# Residue changes in a minibinder against a Rozella allomycis rhodanese-like protein

The target, a rhodanese-like domain-containing protein from Rozella allomycis: MQYVTASDLANLIRKESGNPTKTYEIIDMRDDDYVDGKIVDSINIPSEEFTEEVATRLCEKLKNKSLVIFHCHLSQVKHELGFYKVRGPSAAKLYENIIKDEGRDIFMQKIAVLEGGFSKWRNLFEHDADLYQNI

The starting design, a helical minibinder of 71 residues: QRYPSLEELERRFQQMPSSELVRRSLEIYREYRRRAGETSEGGRRYRAYLLAVFRLPFRMWRRRRVAEYLA

Co-folded model of the target and the binder:
Amino acid sequence: MQYVTASDLANLIRKESGNPTKTYEIIDMRDDDYVDGKIVDSINIPSEEFTEEVATRLCEKLKNKSLVIFHCHLSQVKHELGFYKVRGPSAAKLYENIIKDEGRDIFMQKIAVLEGGFSKWRNLFEHDADLYQNI
Amino acid sequence: QRYPSLEELERRFQQMPSSELVRRSLEIYREYRRRAGETSEGGRRYRAYLLAVFRLPFRMWRRRRVAEYLA
């Protein structure tokens, strides 16, 4: 499991903008806190729904992607909706373990966590429609 | 306040299309946020009700989206 910066992910999104098929997938692990905006083209799979069965199906669906990025909010501040600061890393670890358990080549796909989570992404890019969208 | 129980709302939400579930969830959440300055006891109780209610259609929508995405 690796980390990617918001800047590096933003560059990748812009580079592949307009392409019909993306080489990456962004998995947003937010639960009840998925109420503001989102990273463009990201897919929300709430951490409370991310069972081993769901993760196994995700591994199969994304098998041809070169990069899969997990994130959550990563706010250290308690929010009335309740945030779990390790949801992104925990999801990435489960995903990676399934790849290993199935005997798949772990070098065919990079598995990463977005450094700073959605909180940092929003602070940097919330006014940039190429990178940030309303839910 | 004369609002439906969470069980009755759950039944109603189960009949809604996913687009309406997410729209309804966001409307309820915005109402919850708009009432952040409530000082009356009745107002605070209603705000707590809105928080509980907002989660029902949101969770149904999320579950449907996950199933649909992975199909």

The site on the target includes an acidic loop, where Asp31 and Asp32 lie beside Tyr34 and Val35, and further negative charge at Glu48 and Glu49. Target Ile43, Ile45, Val54 and Leu58 form a hydrophobic patch bordered by Arg57 and Lys61. The starting binder engages the site mainly through its third helix.

All structures and binding outcomes described here come from computation, and none has been measured experimentally. Each mutant is compared with the parent sequence, meaning the best design at that point, and every change is made in the binder.

## The third helix and its surroundings

The first mutant combines Phe54 to Leu with Leu70 to Tyr, and predicted affinity is about the same. In the parent, Phe54 rests against target Val35, while Leu70 lies against target Val54, Arg57 and Leu58 and makes a backbone hydrogen bond to Arg57. Neither replacement keeps a consistent contact, and the binder takes up a different pose, so the result says little about how either would fit the original one. The parent is retained.

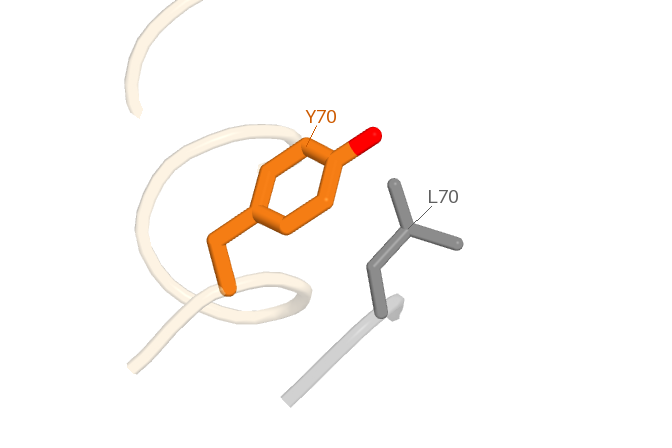
Leu70 to Tyr, with the old binder overlaid on the new pose, the old side chain gray and the new one orange; target residues, blue in close-ups, are too distant to appear here. Only one of the repeated predictions is pictured each time, with dashes for its possible hydrogen bonds; the text follows the consensus of the predictions, so the two can differ.

With Arg59 to Leu and Val66 to Gly, predicted affinity falls. Arg59 forms salt bridges with target Asp32 and Glu48 in the parent, and Val66 meets target Ile45, whereas the mutant cannot be placed reliably. Lost charge pairing, lost nonpolar contact and glycine's tendency to loosen a helix could each contribute. Neither change is kept.

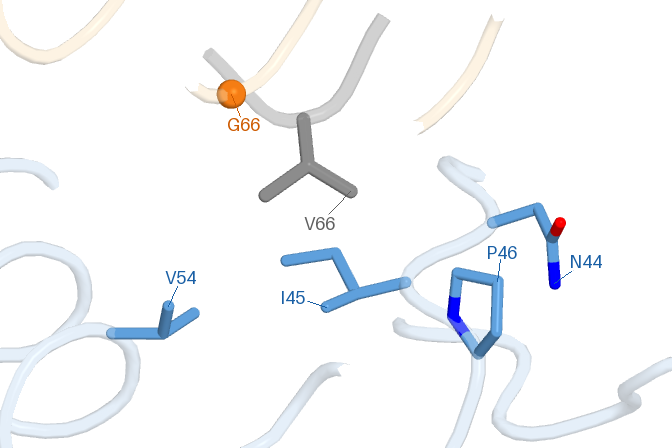
Val66 to Gly, overlaid on the parent's pose beside target Asn44, Ile45, Pro46 and Val54.

Changing Arg33 to Lys and Tyr69 to Asn is predicted to be harmful. Arg33, in the second helix, has no regular partner on the target. Tyr69 spreads across target Ile43, Ile45, Leu58 and Lys61, with a backbone hydrogen bond to Lys61. The mutant's binding position is uncertain, but a small polar amide seems a poor substitute for a ring on this hydrophobic patch, making position 69 the likelier cause. The parent stands.

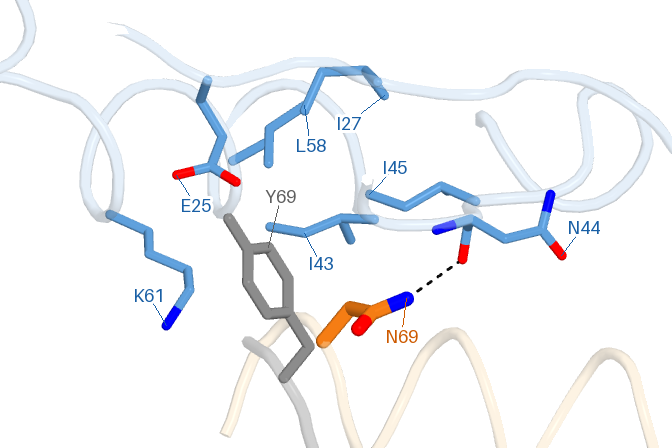
Tyr69 to Asn among target residues including Ile43, Ile45, Leu58 and Lys61.

When Ala36 to Arg accompanies Arg65 to Gln, predicted affinity rises sharply. Binder position 36 lies in a loop and makes no lasting target contact with either side chain. Arg65 only grazes target Tyr34, Ile43 and Asn44, and Gln65 has no consistent partner. Elsewhere, binder Tyr69 gains a hydrogen bond to target Glu25, while binder Arg59 and Arg62 lose their salt bridges to target Glu48. These contacts do not readily explain so large a gain, and neither change can be credited alone. Both enter the parent sequence.

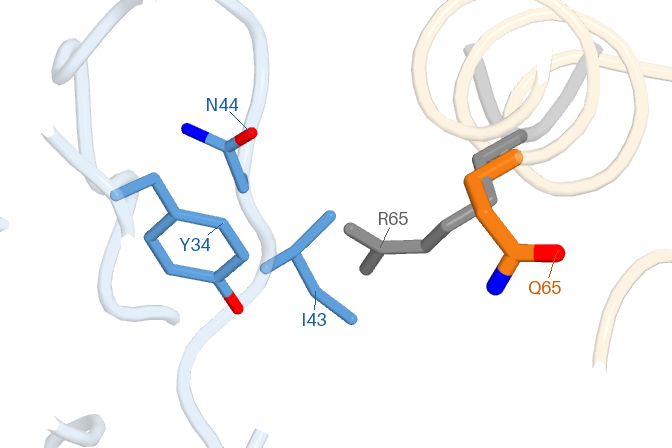
Arg65 to Gln near target Tyr34, Ile43 and Asn44.

Trp61 to Tyr, paired with Tyr69 to His, makes the modelled interface deteriorate severely. The parent's Trp61 lies against target Tyr34 and Ile135, and its Tyr69 both covers the hydrophobic patch and bonds to target Glu25. No dependable binding arrangement emerges for the mutant, which is discarded. Histidine may be too short and polar to perform both of Tyr69's roles, although the smaller ring at position 61 cannot be excluded on this evidence.

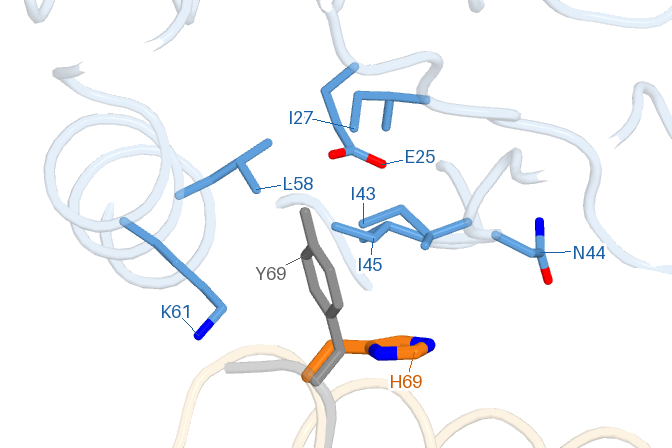
Tyr69 to His, with target residues including Glu25, Ile43, Ile45, Leu58 and Lys61.

## The acidic loop and the hydrophobic patch

With Phe58 to His and Val66 to Ala, the modelled interface improves. Phe58 contacts target Asp32, Tyr34 and Val35; His58 keeps the first two and adds a hydrogen bond to the backbone of Tyr34. Ala66 gives up valine's contact with target Ile45 and merely brushes Asn44 and Pro46, while binder Tyr69 loses contact with target Leu58. A ring that can also bond to the loop's backbone plausibly outweighs the reduced packing, though the two changes are not separated. Both are carried forward.

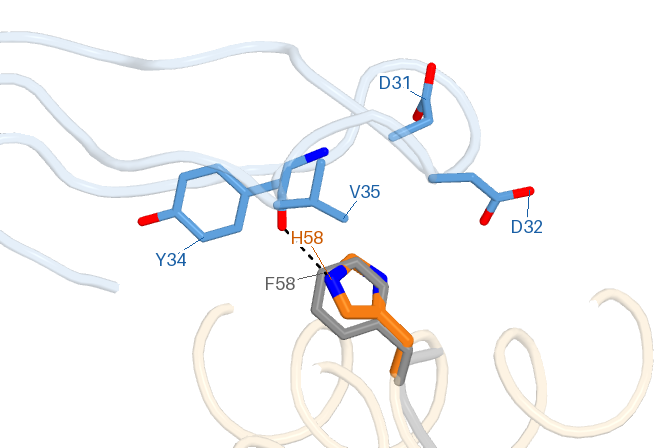
Phe58 to His beside target Asp31, Asp32, Tyr34 and Val35.

The combination of Gln65 to Glu and Leu70 to Asn is predicted to be very harmful. In the parent, Gln65 lightly touches target Tyr34 and Asn44, and Leu70 sits against target Ile45, Arg57 and Leu58. The mutant has no well-defined placement. Asparagine probably covers this nonpolar surface poorly, and glutamate brings negative charge toward an already acidic site. Both changes are dropped.

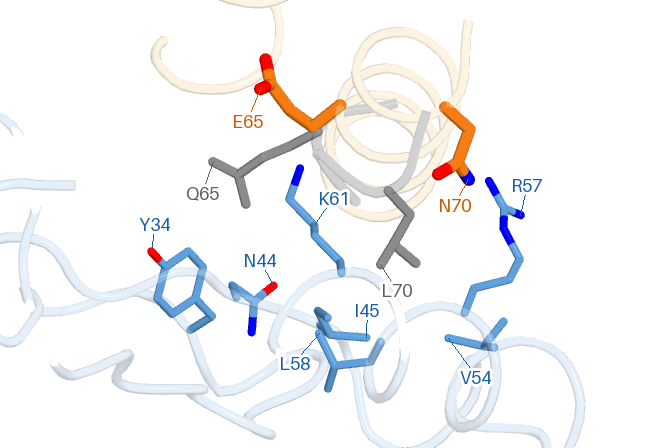
Leu70 to Asn and Gln65 to Glu, overlaid on the parent's pose, with target residues including Tyr34, Asn44, Ile45, Arg57 and Leu58.

For Arg62 to Glu with Tyr69 to Asp, predicted affinity falls steeply. Arg62 pairs with target Asp32 and Glu48, bonds to the backbone of Asp31, and lies against Asp31, Tyr34 and Pro46. Tyr69 engages target Glu25, Ile43 and Lys61. The binder moves to another pose, in which neither new carboxylate holds a contact. Repulsion from the target's acids and loss of the aromatic ring are both reasonable explanations, and the parent is unchanged.

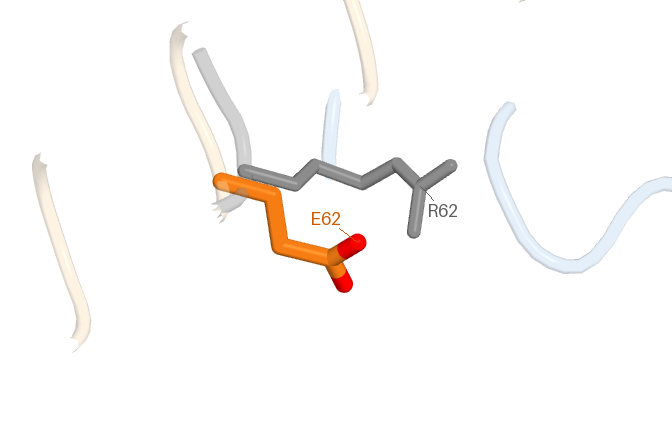
Arg62 to Glu, with the old binder overlaid on the new pose and no target residue near enough to draw.

Leu26 to Ala together with Gln65 to Asp is predicted to be harmless but brings no advantage. Leu26 reaches from the second helix to target Val35 and Ile135, contacts that alanine lacks, and Asp65 loses glutamine's faint contacts. Binder His58 gains a hydrogen bond to the backbone of target Asp32 but stops packing against Tyr34, and binder Tyr69 loses target Ile45. The parent is retained. Tolerance of an acid at position 65 suggests that Leu70 to Asn is the more damaging half of the earlier Glu65 mutant.

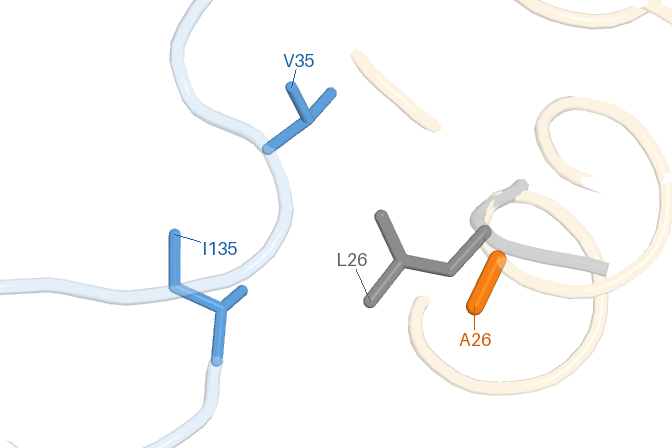
Leu26 to Ala beside target Val35 and Ile135.

After His58 to Phe and Trp61 to Tyr, the modelled interface deteriorates greatly. Phe58 settles against target Val35 and Ile135, abandoning histidine's contacts with Asp32 and Tyr34, including the backbone hydrogen bond that a phenyl ring cannot make. Tyr61 only skims target Ile135, where tryptophan rests against both it and Tyr34. Binder Leu26 also loses target Val35, and binder Tyr69 loses target Ile45. This mutant alone cannot divide the loss between its changes, and neither is adopted.

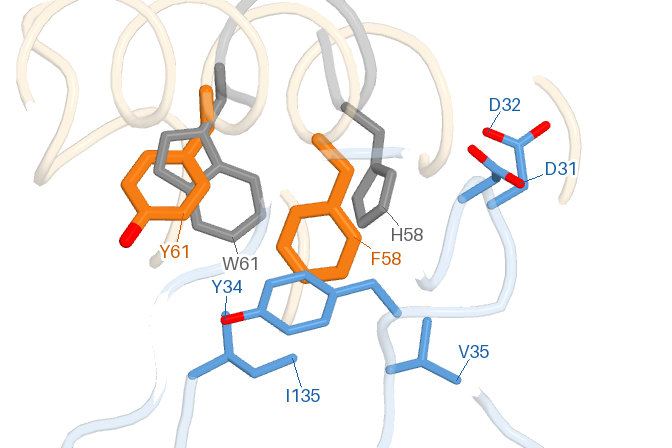
His58 to Phe and Trp61 to Tyr, with target Asp31, Asp32, Tyr34, Val35 and Ile135.

Arg59 to Ile and Arg62 to Ile together produce a large fall in predicted affinity. They remove Arg59's salt bridge to target Asp32 and Arg62's network around target Asp31, Asp32 and Glu48, and no reliable complex is modelled. Isoleucine offers neither charge nor side-chain hydrogen bonds, so the result suggests that losing these arginines is costly even without introducing repulsion. The parent keeps both.

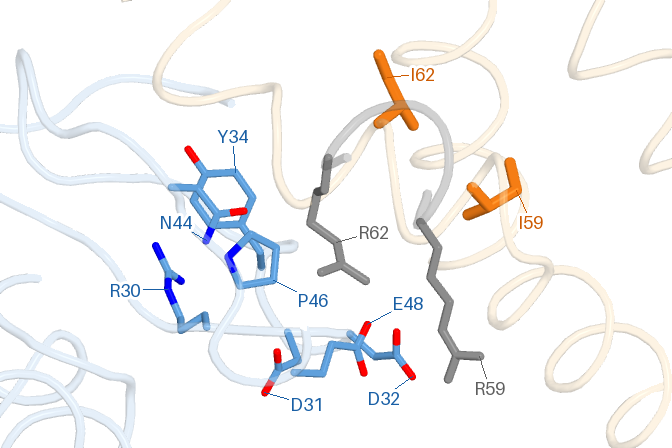
Arg62 to Ile and Arg59 to Ile, overlaid on the parent's pose, with target residues including Asp31, Asp32, Tyr34, Pro46 and Glu48.

## Around target Tyr34 and Val35

Phe13 to Tyr with Trp61 to Tyr leaves predicted affinity essentially level. Position 13, in the first helix, has no persistent target contact in either form. At position 61, tryptophan's packing against target Tyr34 and Ile135 dwindles to a light touch. The larger ring therefore appears dispensable, which points to His58 to Phe as the main liability when it accompanies this same change. The parent stays in place.

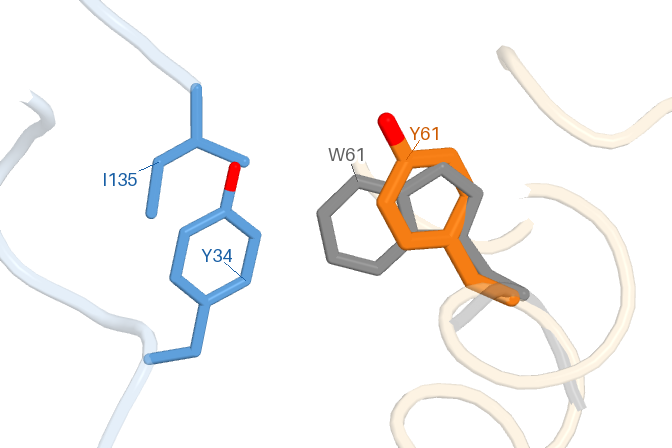
Trp61 to Tyr beside target Tyr34 and Ile135.

Pairing Trp61 to Tyr with Gln65 to Arg is predicted to be helpful. Tyr61 again makes only glancing contact with target Tyr34 and Ile135, and Arg65, the starting residue restored, lacks even glutamine's slight contacts with target Tyr34 and Asn44. Direct contacts do not account for the gain. Since Tyr61 brings no evident benefit in the preceding mutant, longer-range attraction between arginine and the acidic site is one possibility. This mutant becomes the parent sequence.

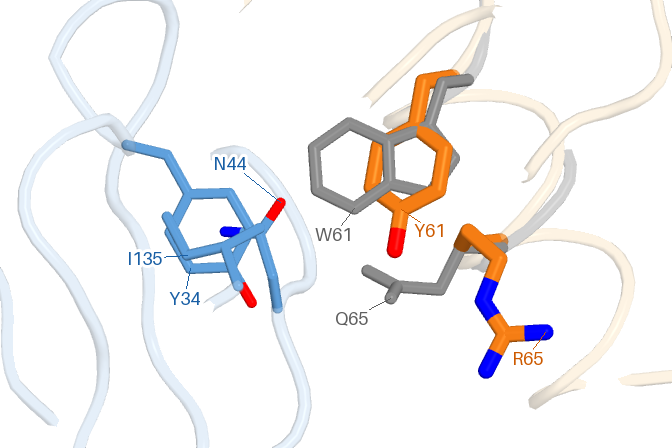
Trp61 to Tyr and Gln65 to Arg near target Tyr34, Asn44 and Ile135.

In the mutant carrying Ser18 to Asp and His58 to Leu, predicted affinity falls far below the parent's. Position 18, in the second helix, has no regular target partner before or after. Leu58 retains none of histidine's contacts with target Asp32 and Tyr34, and binder Leu26 loses target Val35. A purely aliphatic side chain seems ill suited to this polar stretch of loop, although the added acid may also matter. The mutant is set aside.

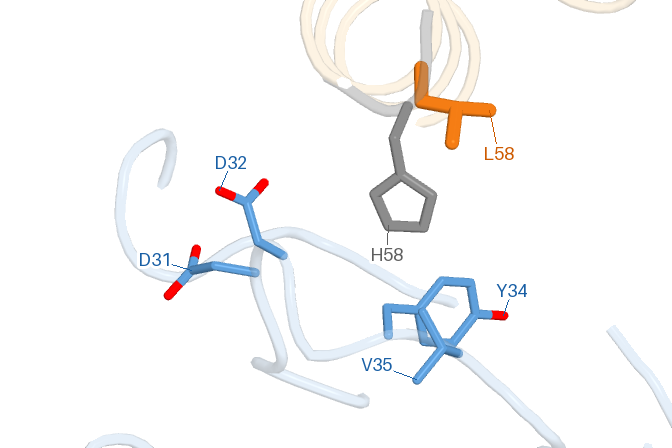
His58 to Leu beside target Asp31, Asp32, Tyr34 and Val35.

Pro57 to Ala plus His58 to Phe is predicted to be strongly harmful. Neither residue at binder position 57 consistently meets the target. Phe58 still lies against target Tyr34 but loses the backbone hydrogen bond and the Asp32 contact. Binder Leu26 parts from target Val35, and binder Arg62 loses its salt bridge to target Glu48. A second large loss involving Phe58, with a different accompanying change, supports a role for histidine's polar ring. The parent is retained.

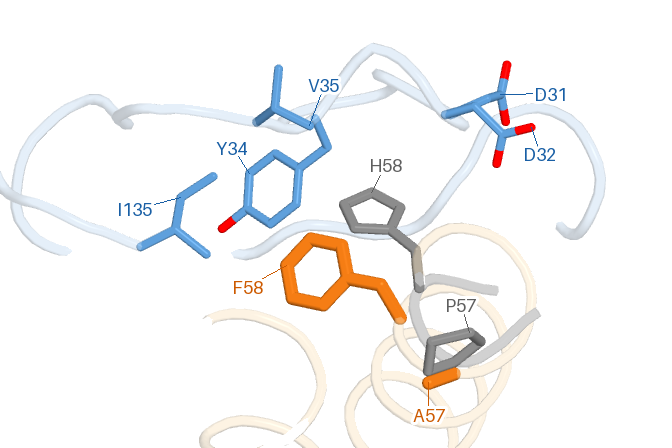
His58 to Phe and Pro57 to Ala, with target Asp31, Asp32, Tyr34, Val35 and Ile135.

With Phe54 to Tyr and Arg63 to Lys, the modelled interface deteriorates. Tyr54 keeps phenylalanine's contact with target Val35 and exchanges packing against Asp32 for a hydrogen bond to its backbone. Lys63 still touches target Glu49 but lacks arginine's salt bridge, and binder Leu26 loses target Val35. The new hydrogen bond apparently fails to offset these losses, and conserving a charge need not conserve its pairing. Neither change is kept.

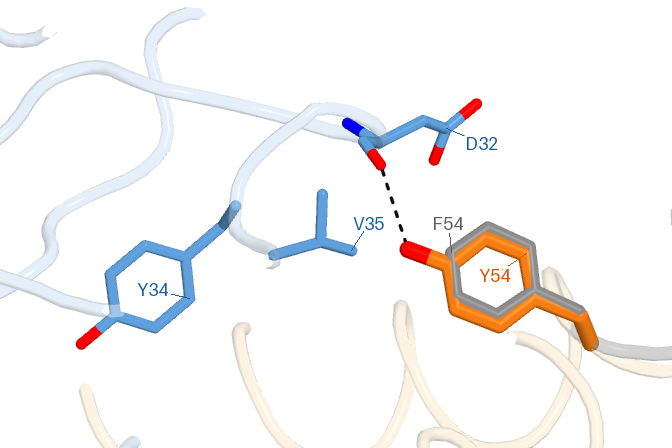
Phe54 to Tyr beside target Asp32, Tyr34 and Val35.

Combining Tyr29 to Phe with His58 to Lys makes predicted affinity fall sharply. The parent's Tyr29, in the second helix, rests against target Val35 while His58 holds the adjoining loop; the mutant cannot be positioned with confidence and is rejected. Phenylalanine preserves the ring at position 29, so position 58 is the likelier cause. Flexible lysine may be unable to reproduce histidine's compact fit, despite a charge that complements the loop.

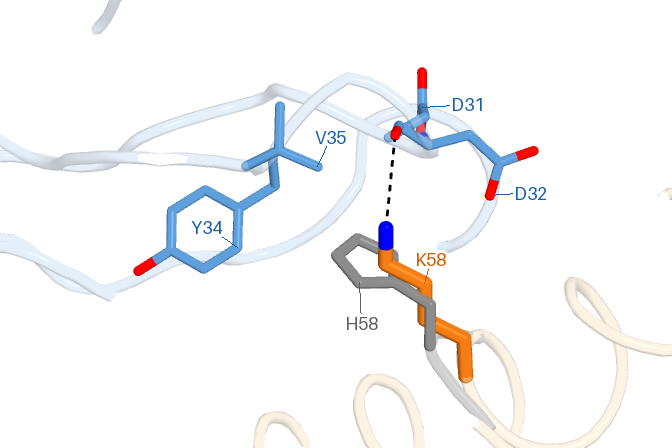
His58 to Lys beside target Asp31, Asp32, Tyr34 and Val35.

## The whole interface

The best design overall is the mutant made by Trp61 to Tyr and Gln65 to Arg: QRYPSLEELERRFQQMPSSELVRRSLEIYREYRRRRGETSEGGRRYRAYLLAVFRLPHRMYRRRRAAEYLA

It differs from the start by Ala36 to Arg, Phe58 to His, Trp61 to Tyr and Val66 to Ala, with position 65 back at arginine. Its predicted affinity is far higher than the starting design's, and its interface is modelled with confidence.

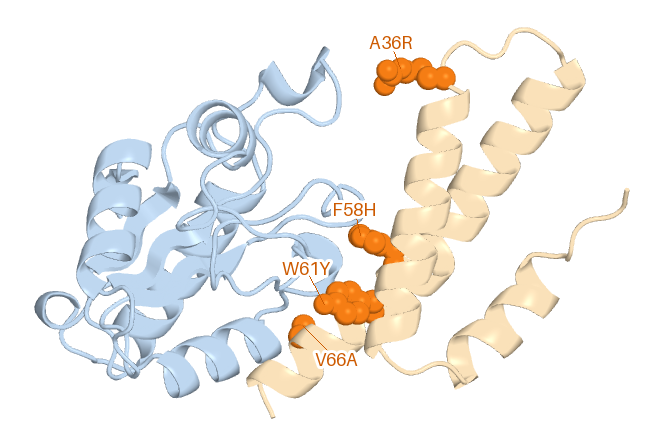
The final complex, with the target pale blue, the binder pale orange and side chains that differ from the start as orange spheres.

The predictions favor a helix that offers charge and hydrogen bonds to the acidic region and nonpolar bulk to the hydrophobic patch. At binder position 58 they favor histidine, which lies against target Asp32 and Tyr34 and bonds to the Tyr34 backbone. They also favor keeping the surrounding arginines: in the final model, Arg55 pairs with target Asp32, Arg59 and Arg62 with Glu48, and Arg63 with Glu49, although Arg55 is never varied. Binder Tyr69 and Leu70 supply the aromatic and aliphatic surface for target Ile43, Ile45 and Leu58, while binder Leu26, Tyr29 and Phe54 gather around target Val35.

Binder positions 26, 61 and 65 appear more tolerant, and alanine is compatible with position 66. Arg36 is worth retaining as part of a large predicted gain, though its role is unexplained. Because every mutant carries two changes, preferences at single positions remain inferences. With that limit, the predictions argue against Phe, Leu or Lys at binder position 58, aliphatic replacements for Arg59 and Arg62, an acid at position 62, and smaller polar side chains in place of Tyr69 or Leu70.